Scientist: The target is a DUF5133 domain-containing protein: MLGPDPKVVRQLLTRYATLRIAQAERHSPAAARELQDVSDTLCMMMGTPRVHDAIARGDALLARTRPATDRADGGSDLPLAV

The starting antibody Fv has a heavy chain (HC) and a light chain (LC), each numbered sequentially: VH: QVQLQESGPGLVKPSETLSLTCTVSGFPVSGGLWHWVRQAPGKGLEWLGVIFRSELTYYNTPFTSRLTISVDTSKNQFSLKLSSVTAADTAVYYCARTVDGALEHWGQGTLVTVSS VL: EIVLTQSPDFQSVTPKEKVTITCRASQSVRDDLHWYQQKPDQSPKLLIKHASTLESGIPSRFSGSGSGTDFTLTINSLEAEDAATYYCQQVRSRPLTFGQGTKLEIK

Computed backbone of the complex, before any changes:
Amino acid sequence: MLGPDPKVVRQLLTRYATLRIAQAERHSPAAARELQDVSDTLCMMMGTPRVHDAIARGDALLARTRPATDRADGGSDLPLAV
Amino acid sequence: QVQLQESGPGLVKPSETLSLTCTVSGFPVSGGLWHWVRQAPGKGLEWLGVIFRSELTYYNTPFTSRLTISVDTSKNQFSLKLSSVTAADTAVYYCARTVDGALEHWGQGTLVTVSS
Amino acid sequence: EIVLTQSPDFQSVTPKEKVTITCRASQSVRDDLHWYQQKPDQSPKLLIKHASTLESGIPSRFSGSGSGTDFTLTINSLEAEDAATYYCQQVRSRPLTFGQGTKLEIK
Repeated sequence: MLGPDPKVVRQLLTRYATLRIAQAERHSPAAARELQDVSDTLCMMMGTPRVHDAIARGDALLARTRPATDRADGGSDLPLAV
Repeated sequence: QVQLQESGPGLVKPSETLSLTCTVSGFPVSGGLWHWVRQAPGKGLEWLGVIFRSELTYYNTPFTSRLTISVDTSKNQFSLKLSSVTAADTAVYYCARTVDGALEHWGQGTLVTVSS
Repeated sequence: EIVLTQSPDFQSVTPKEKVTITCRASQSVRDDLHWYQQKPDQSPKLLIKHASTLESGIPSRFSGSGSGTDFTLTINSLEAEDAATYYCQQVRSRPLTFGQGTKLEIK
């Protein structure tokens, strides 16, 4: 049916952000390869071939799956830029 | 450098299950996006499906009831099983990997013939 | 499902000539279209990504253009080694689909 698992989407978005920061600080061919593969994974899951669109769709999914009456886990479940 | 190699029986009887394995080197199969693509003799390329994160799959519509793609992380392999085969399933089968949205890495291909 | 229709199906070509192959999508794929070359008895080889980006290691005589529904692969000065079948592929939406192929042979 519909919808990737929100836990998986959050893990991928977090990993993407972590790798982007690491690459900005120091370029690593191994990290660049992983960043590309995380990007491709996000694109496949979110049904769009562009990572920025996939991030936006992932952020929207996380926002939709946390109703106001759901328990807060105390963290930043808000969509992350970049 | 990532390398892919298909293996499996070249002959399968009608109604049986076609089973192929793709051995991956140079990258952990638990990451990445791993595809099966086939090509009937003299025909074009047909996308069958993808597996990623070891267990998430998308299959091309005609194959949703017959196709299973799976991963064996201990052998760094991913596999295809296609059940209830007919002569229409005779093809060269390729495994492939996505990089930047495109299928950049391909195996050499293996011909599977479905015949009595 | 997005159908890709290539033209022509087959073309006999002379070396040094400019060759143009087209791919038409049944609905917009923006620039999410890739081109592959397949020589006889070989695996497909990625040539062009995202409609127009030449893959590393591919000769500069190959180029791609287009967006939306109409795309073109161009070989500016054909060489004998370019005799092959060419496929377009869209990745805009699942299922991923290929064109039917365009076969080039040397005259």

All structures and binding effects here are computed, not measured.

The first trial changes HC leucine 33 to tyrosine and HC threonine 98 to histidine. Leu33 rests against target Asp40, Thr41 and Met44, and Thr98 against Asp40. Would this improve on the starting design?

Colleague: No, it is a predicted setback. No reliable bound arrangement emerges, so new contacts are unknown. Two rings may crowd this stretch of target helix.

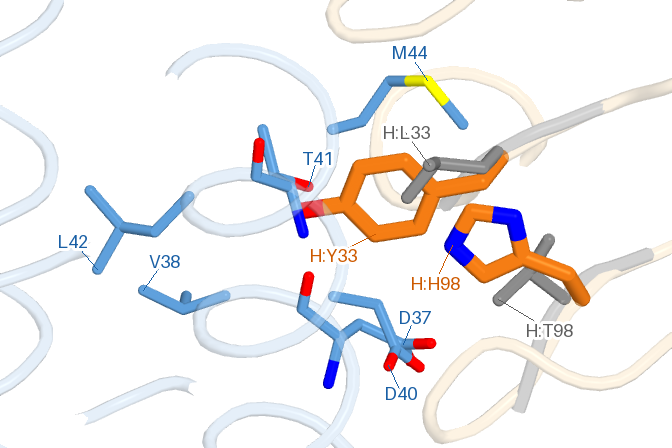
HC leucine 33 to tyrosine and threonine 98 to histidine are overlaid on the earlier pose, with old side chains gray, new ones orange, and target residues including Asp40, Thr41 and Met44 blue. These views use one predicted model apiece and draw its polar contacts as dashes; only those that persist from model to model count as bonds in the text.

Scientist: LC Arg30 grazes target Asp53, and LC Arg94 hydrogen-bonds to the backbone of target Met44. Is binding up, down or flat after arginine 30 to serine and arginine 94 to histidine?

Colleague: Down, by prediction, with the antibody's placement uncertain. Histidine may be too short to reach that backbone.

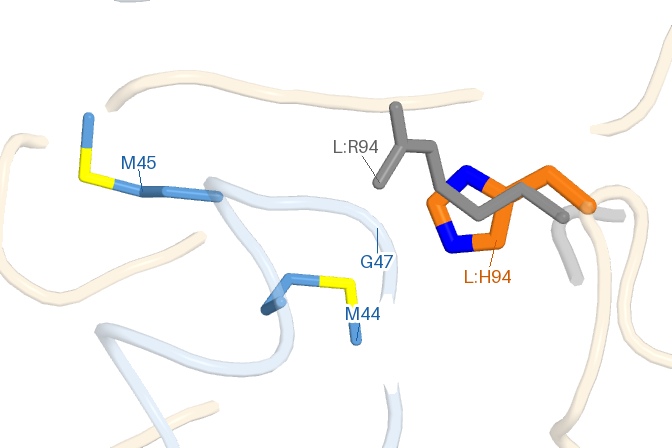
LC arginine 94 to histidine is overlaid near target Met44, Met45 and Gly47.

Scientist: How do HC leucine 33 to asparagine and HC histidine 35 to arginine change affinity? Both original residues touch target Met44, His35 only lightly.

Colleague: They are expected to lower it, and leave no dependable structure. Polar and charged replacements probably suit the greasy methionine poorly.

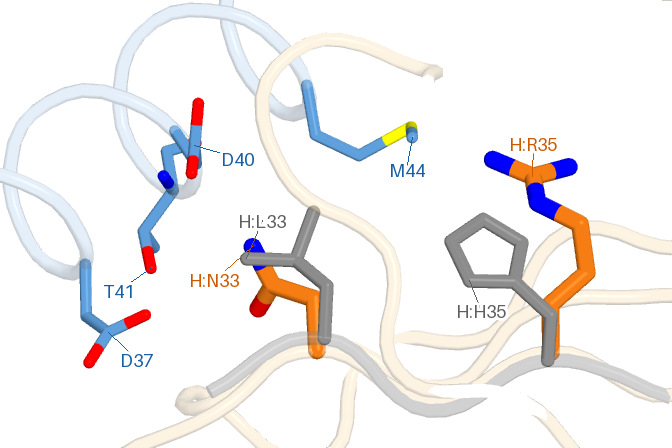
HC leucine 33 to asparagine and histidine 35 to arginine are overlaid near target Asp40, Thr41 and Met44.

Scientist: HC Thr98 lies against target Asp40, to which HC Asp100 makes a backbone hydrogen bond. Would threonine 98 to aspartate with aspartate 100 to asparagine be an improvement?

Colleague: No, a computed setback, with contacts unresolved. Moving the negative charge to position 98 may repel target Asp40.

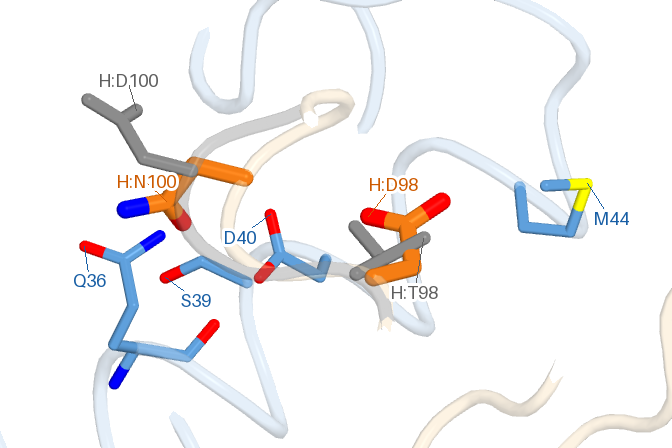
HC threonine 98 to aspartate and aspartate 100 to asparagine are overlaid near target Gln36 and Asp40.

Scientist: HC Phe52 covers target Thr41, Met44 and Met45, and HC Tyr58 also meets Met44. Up, down or flat after phenylalanine 52 to isoleucine and tyrosine 58 to isoleucine?

Colleague: Predicted binding is down, and the complex is poorly defined. Isoleucine is hydrophobic too, so the trouble may be shape or reach.

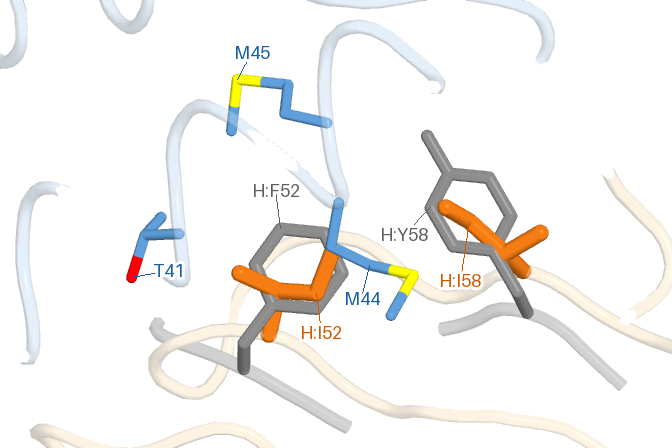
HC phenylalanine 52 to isoleucine and tyrosine 58 to isoleucine appear with target Thr41, Met44 and Met45.

Scientist: What do HC leucine 56 to glycine and LC aspartate 31 to serine do to affinity? The leucine contacts target Met45, and the aspartate forms a salt bridge with target Arg50.

Colleague: They probably lower it, according to a prediction that settles on no clear arrangement. Glycine gives up a hydrophobic side chain and serine a charge, and either loss could matter.

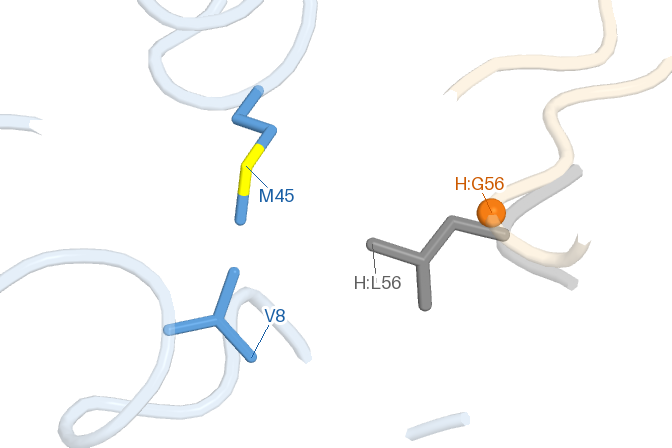
HC leucine 56 to glycine appears with target Val8 and Met45.

Scientist: Would HC leucine 33 to histidine with HC aspartate 100 to glutamate give a better binder? Both original residues meet target Asp40, and the leucine also reaches Thr41 and Met44.

Colleague: No, a modelled setback, without trustworthy contacts. A polar ring may replace leucine's packing badly, though the longer acid could contribute.

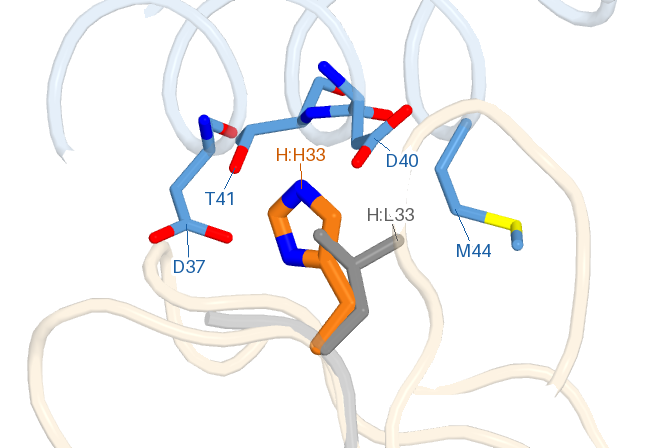
HC leucine 33 to histidine is overlaid near target Asp40, Thr41 and Met44.

Scientist: Still on the starting design, HC Gly101 makes a backbone hydrogen bond to target Asp40, while LC Ser93 has no lasting contact. Up, down or flat after glycine 101 to asparagine and serine 93 to alanine?

Colleague: Up, by a large predicted margin, and both edits enter the best design so far. HC Asn101 keeps the backbone bond, nestles against target Cys43 and Pro49, and hydrogen-bonds to the Pro49 backbone. LC Ala93 still has no steady partner. Asparagine's amide suits an exposed loop backbone and plausibly explains the gain, but this trial does not isolate it.

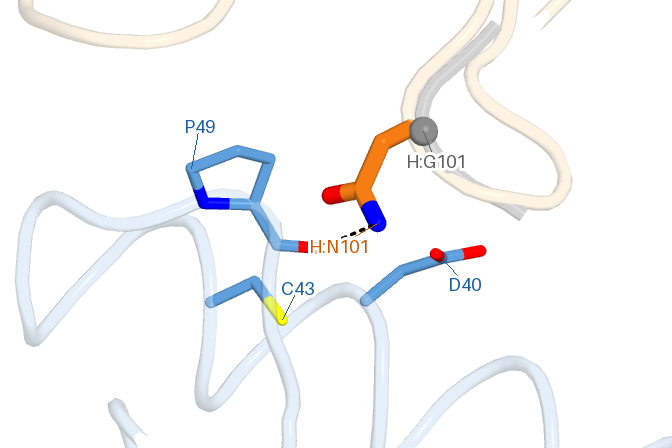
HC glycine 101 to asparagine appears with target Asp40, Cys43 and Pro49.

Scientist: How does affinity respond to HC glycine 31 to tyrosine and HC phenylalanine 52 to leucine? The glycine brushes target Asp37, and the phenylalanine covers target Thr41, Met44 and Met45.

Colleague: It is predicted to rise, and both edits are kept. HC Tyr31 still only brushes Asp37, while HC Leu52 holds both methionines but leaves Thr41. HC Arg53 trades a hydrogen bond to target Gln11 for a salt bridge with target Asp37. That pairing may outweigh a new close approach between the negative charges of HC Asp100 and target Asp40.

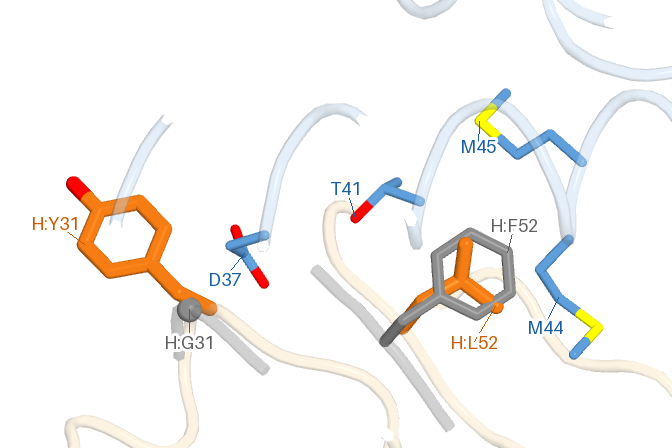
HC glycine 31 to tyrosine and phenylalanine 52 to leucine appear with target Asp37, Thr41, Met44 and Met45.

Scientist: Would HC aspartate 100 to leucine with LC aspartate 31 to phenylalanine beat the best design so far? The first aspartate has its backbone bond to target Asp40 despite their like charges, and the second pairs with target Arg50.

Colleague: No, a large predicted setback, with no convincing bound structure. Losing the salt bridge or exposing greasy side chains may cost more than any relief from repulsion.

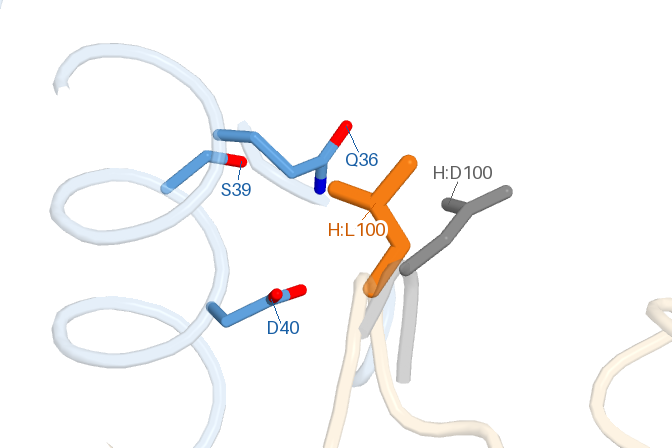
HC aspartate 100 to leucine is overlaid near target Gln36, Ser39 and Asp40.

Scientist: Up, down or flat after HC tyrosine 31 to histidine and LC aspartate 32 to glutamine? The tyrosine skims target Asp37, while the aspartate touches target Pro49 and forms a salt bridge with target Arg50.

Colleague: Down, as modelled. HC His31 still skims Asp37 and LC Gln32 still touches Pro49, but Arg50 loses its salt bridges to both LC positions 31 and 32. The neighbouring acids seem to hold that arginine together.

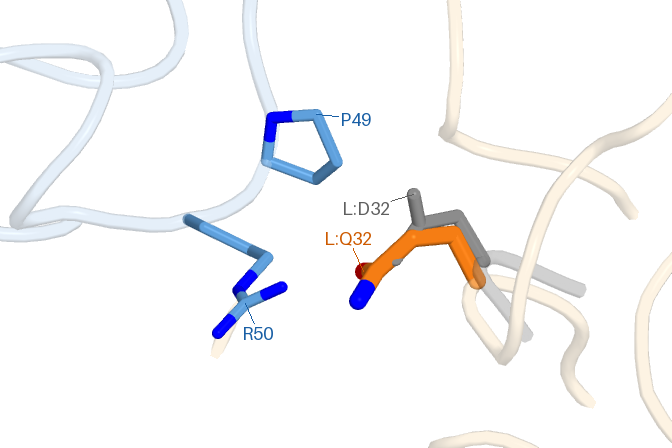
LC aspartate 32 to glutamine appears with target Pro49 and Arg50.

Scientist: How do HC valine 99 to asparagine and HC asparagine 101 to arginine affect affinity? Val99 lightly touches target Gln36 and Asp40, and Asn101 links target Asp40 and Pro49.

Colleague: Computed affinity falls sharply. Both positions keep those contacts, so the contacts do not explain it. The antibody does shift on the target, perhaps to accommodate the long arginine.

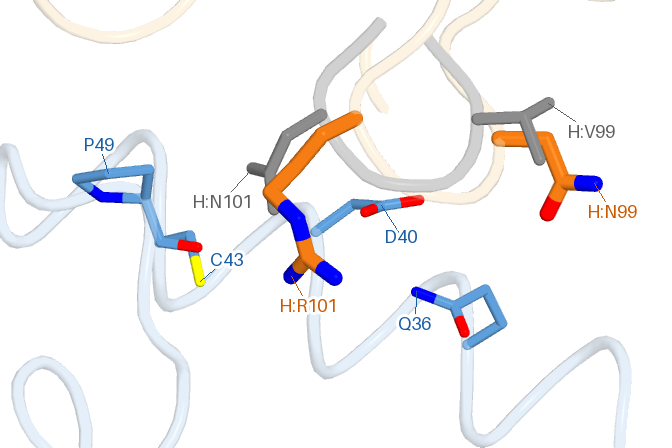
HC valine 99 to asparagine and asparagine 101 to arginine appear with target Gln36, Asp40 and Pro49.

Scientist: Would we gain from HC aspartate 100 to leucine with LC arginine 94 to glutamine? The aspartate has its backbone bond to target Asp40, while the arginine lies against target Met44 and bonds to its backbone.

Colleague: No, the predicted setback is large, and the placement is unclear. Glutamine may lack arginine's reach, or leucine may be unwelcome beside target Asp40, which would fit both trials containing that edit.

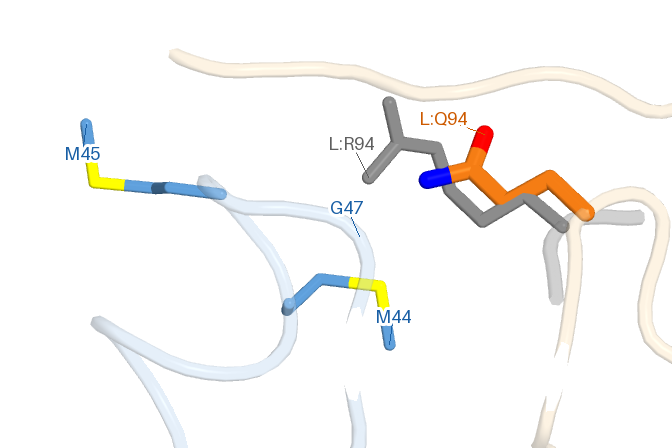
LC arginine 94 to glutamine is overlaid near target Met44, Met45 and Gly47.

Scientist: LC Val29 has no stable target contact. LC Arg30 now forms a salt bridge with target Asp53 but sits near the positive target Arg50. Up, down or flat after valine 29 to isoleucine and arginine 30 to tyrosine?

Colleague: Up in the prediction, and both edits carry forward. LC Ile29 gains no steady contact, and LC Tyr30 just grazes Arg50. Removing the repulsion may be worth more than the lost salt bridge, though isoleucine could also help shape the loop.

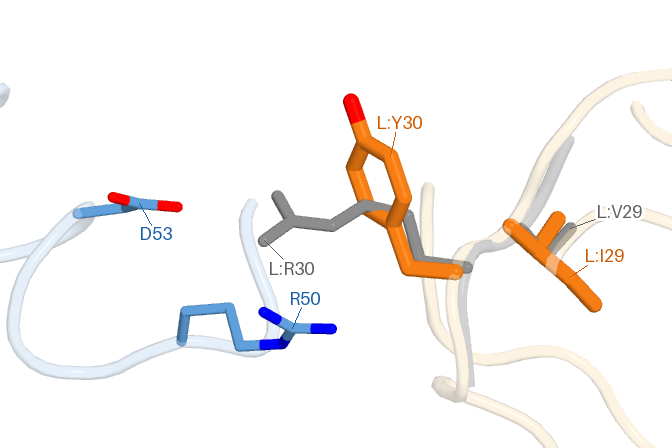
LC valine 29 to isoleucine and arginine 30 to tyrosine appear with target Arg50 and Asp53.

Scientist: What happens to affinity with HC leucine 33 to histidine and LC valine 91 to tyrosine? The leucine sits against target Asp40, Thr41 and Met44, and the valine just reaches target Pro49.

Colleague: It is predicted to drop steeply, with no reliable contacts to inspect. Tyrosine may crowd Pro49. Every trial replacing HC Leu33 also fares worse, suggesting a snug aliphatic fit, although each includes another edit.

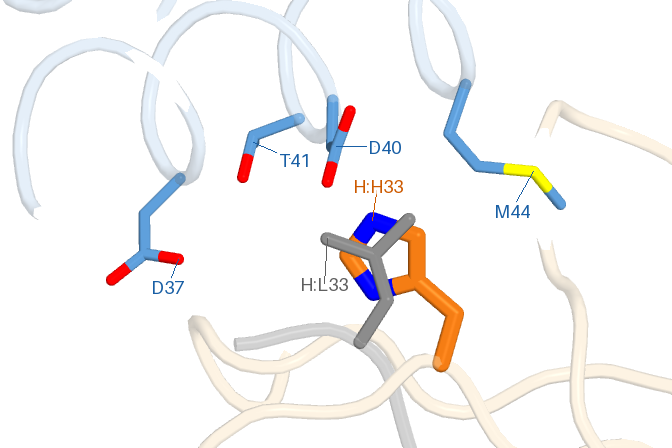
HC leucine 33 to histidine appears with target Asp40, Thr41 and Met44.

Scientist: Which design is best overall?

Colleague: The one carrying HC Tyr31, Leu52 and Asn101 with LC Ile29, Tyr30 and Ala93. It is predicted to bind far better than the start, with a confidently modelled interface. Its sequence is: VH: QVQLQESGPGLVKPSETLSLTCTVSGFPVSYGLWHWVRQAPGKGLEWLGVILRSELTYYNTPFTSRLTISVDTSKNQFSLKLSSVTAADTAVYYCARTVDNALEHWGQGTLVTVSS VL: EIVLTQSPDFQSVTPKEKVTITCRASQSIYDDLHWYQQKPDQSPKLLIKHASTLESGIPSRFSGSGSGTDFTLTINSLEAEDAATYYCQQVRARPLTFGQGTKLEIK

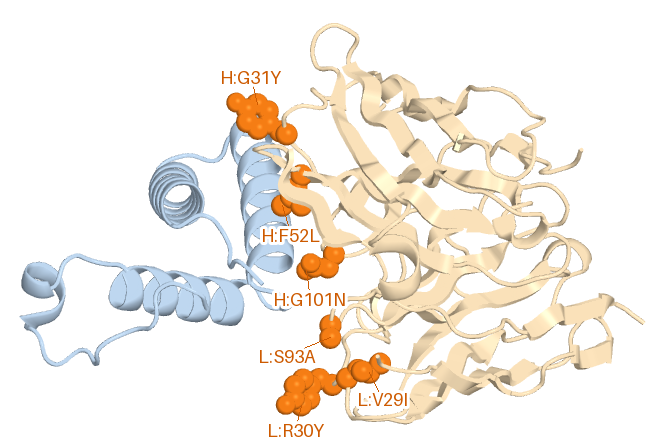
The whole final complex shows the target in pale blue, the binder in pale orange, and side chains differing from the start as orange spheres.

Scientist: What does this target want from a binder?

Colleague: The predictions favor hydrophobic cover over target Met44 and Met45, supplied by HC Leu33, Val50, Leu52, Leu56 and Tyr58, with the long LC Arg94 reaching the Met44 backbone. Target Asp37 pairs with the positive HC Arg53, while target Asp40 takes backbone hydrogen bonds from HC Asp100 and Asn101. That compact asparagine also reaches the target loop at Pro49. For target Arg50, they favor acids at LC 31 and 32, and perhaps no positive charge at LC 30.

They disfavor polar or aromatic replacements at HC 33, leucine at HC 100, arginine at HC 101, shorter side chains at LC 94, and neutralizing either LC acid. Because the edits come in pairs, each single-position preference remains an inference.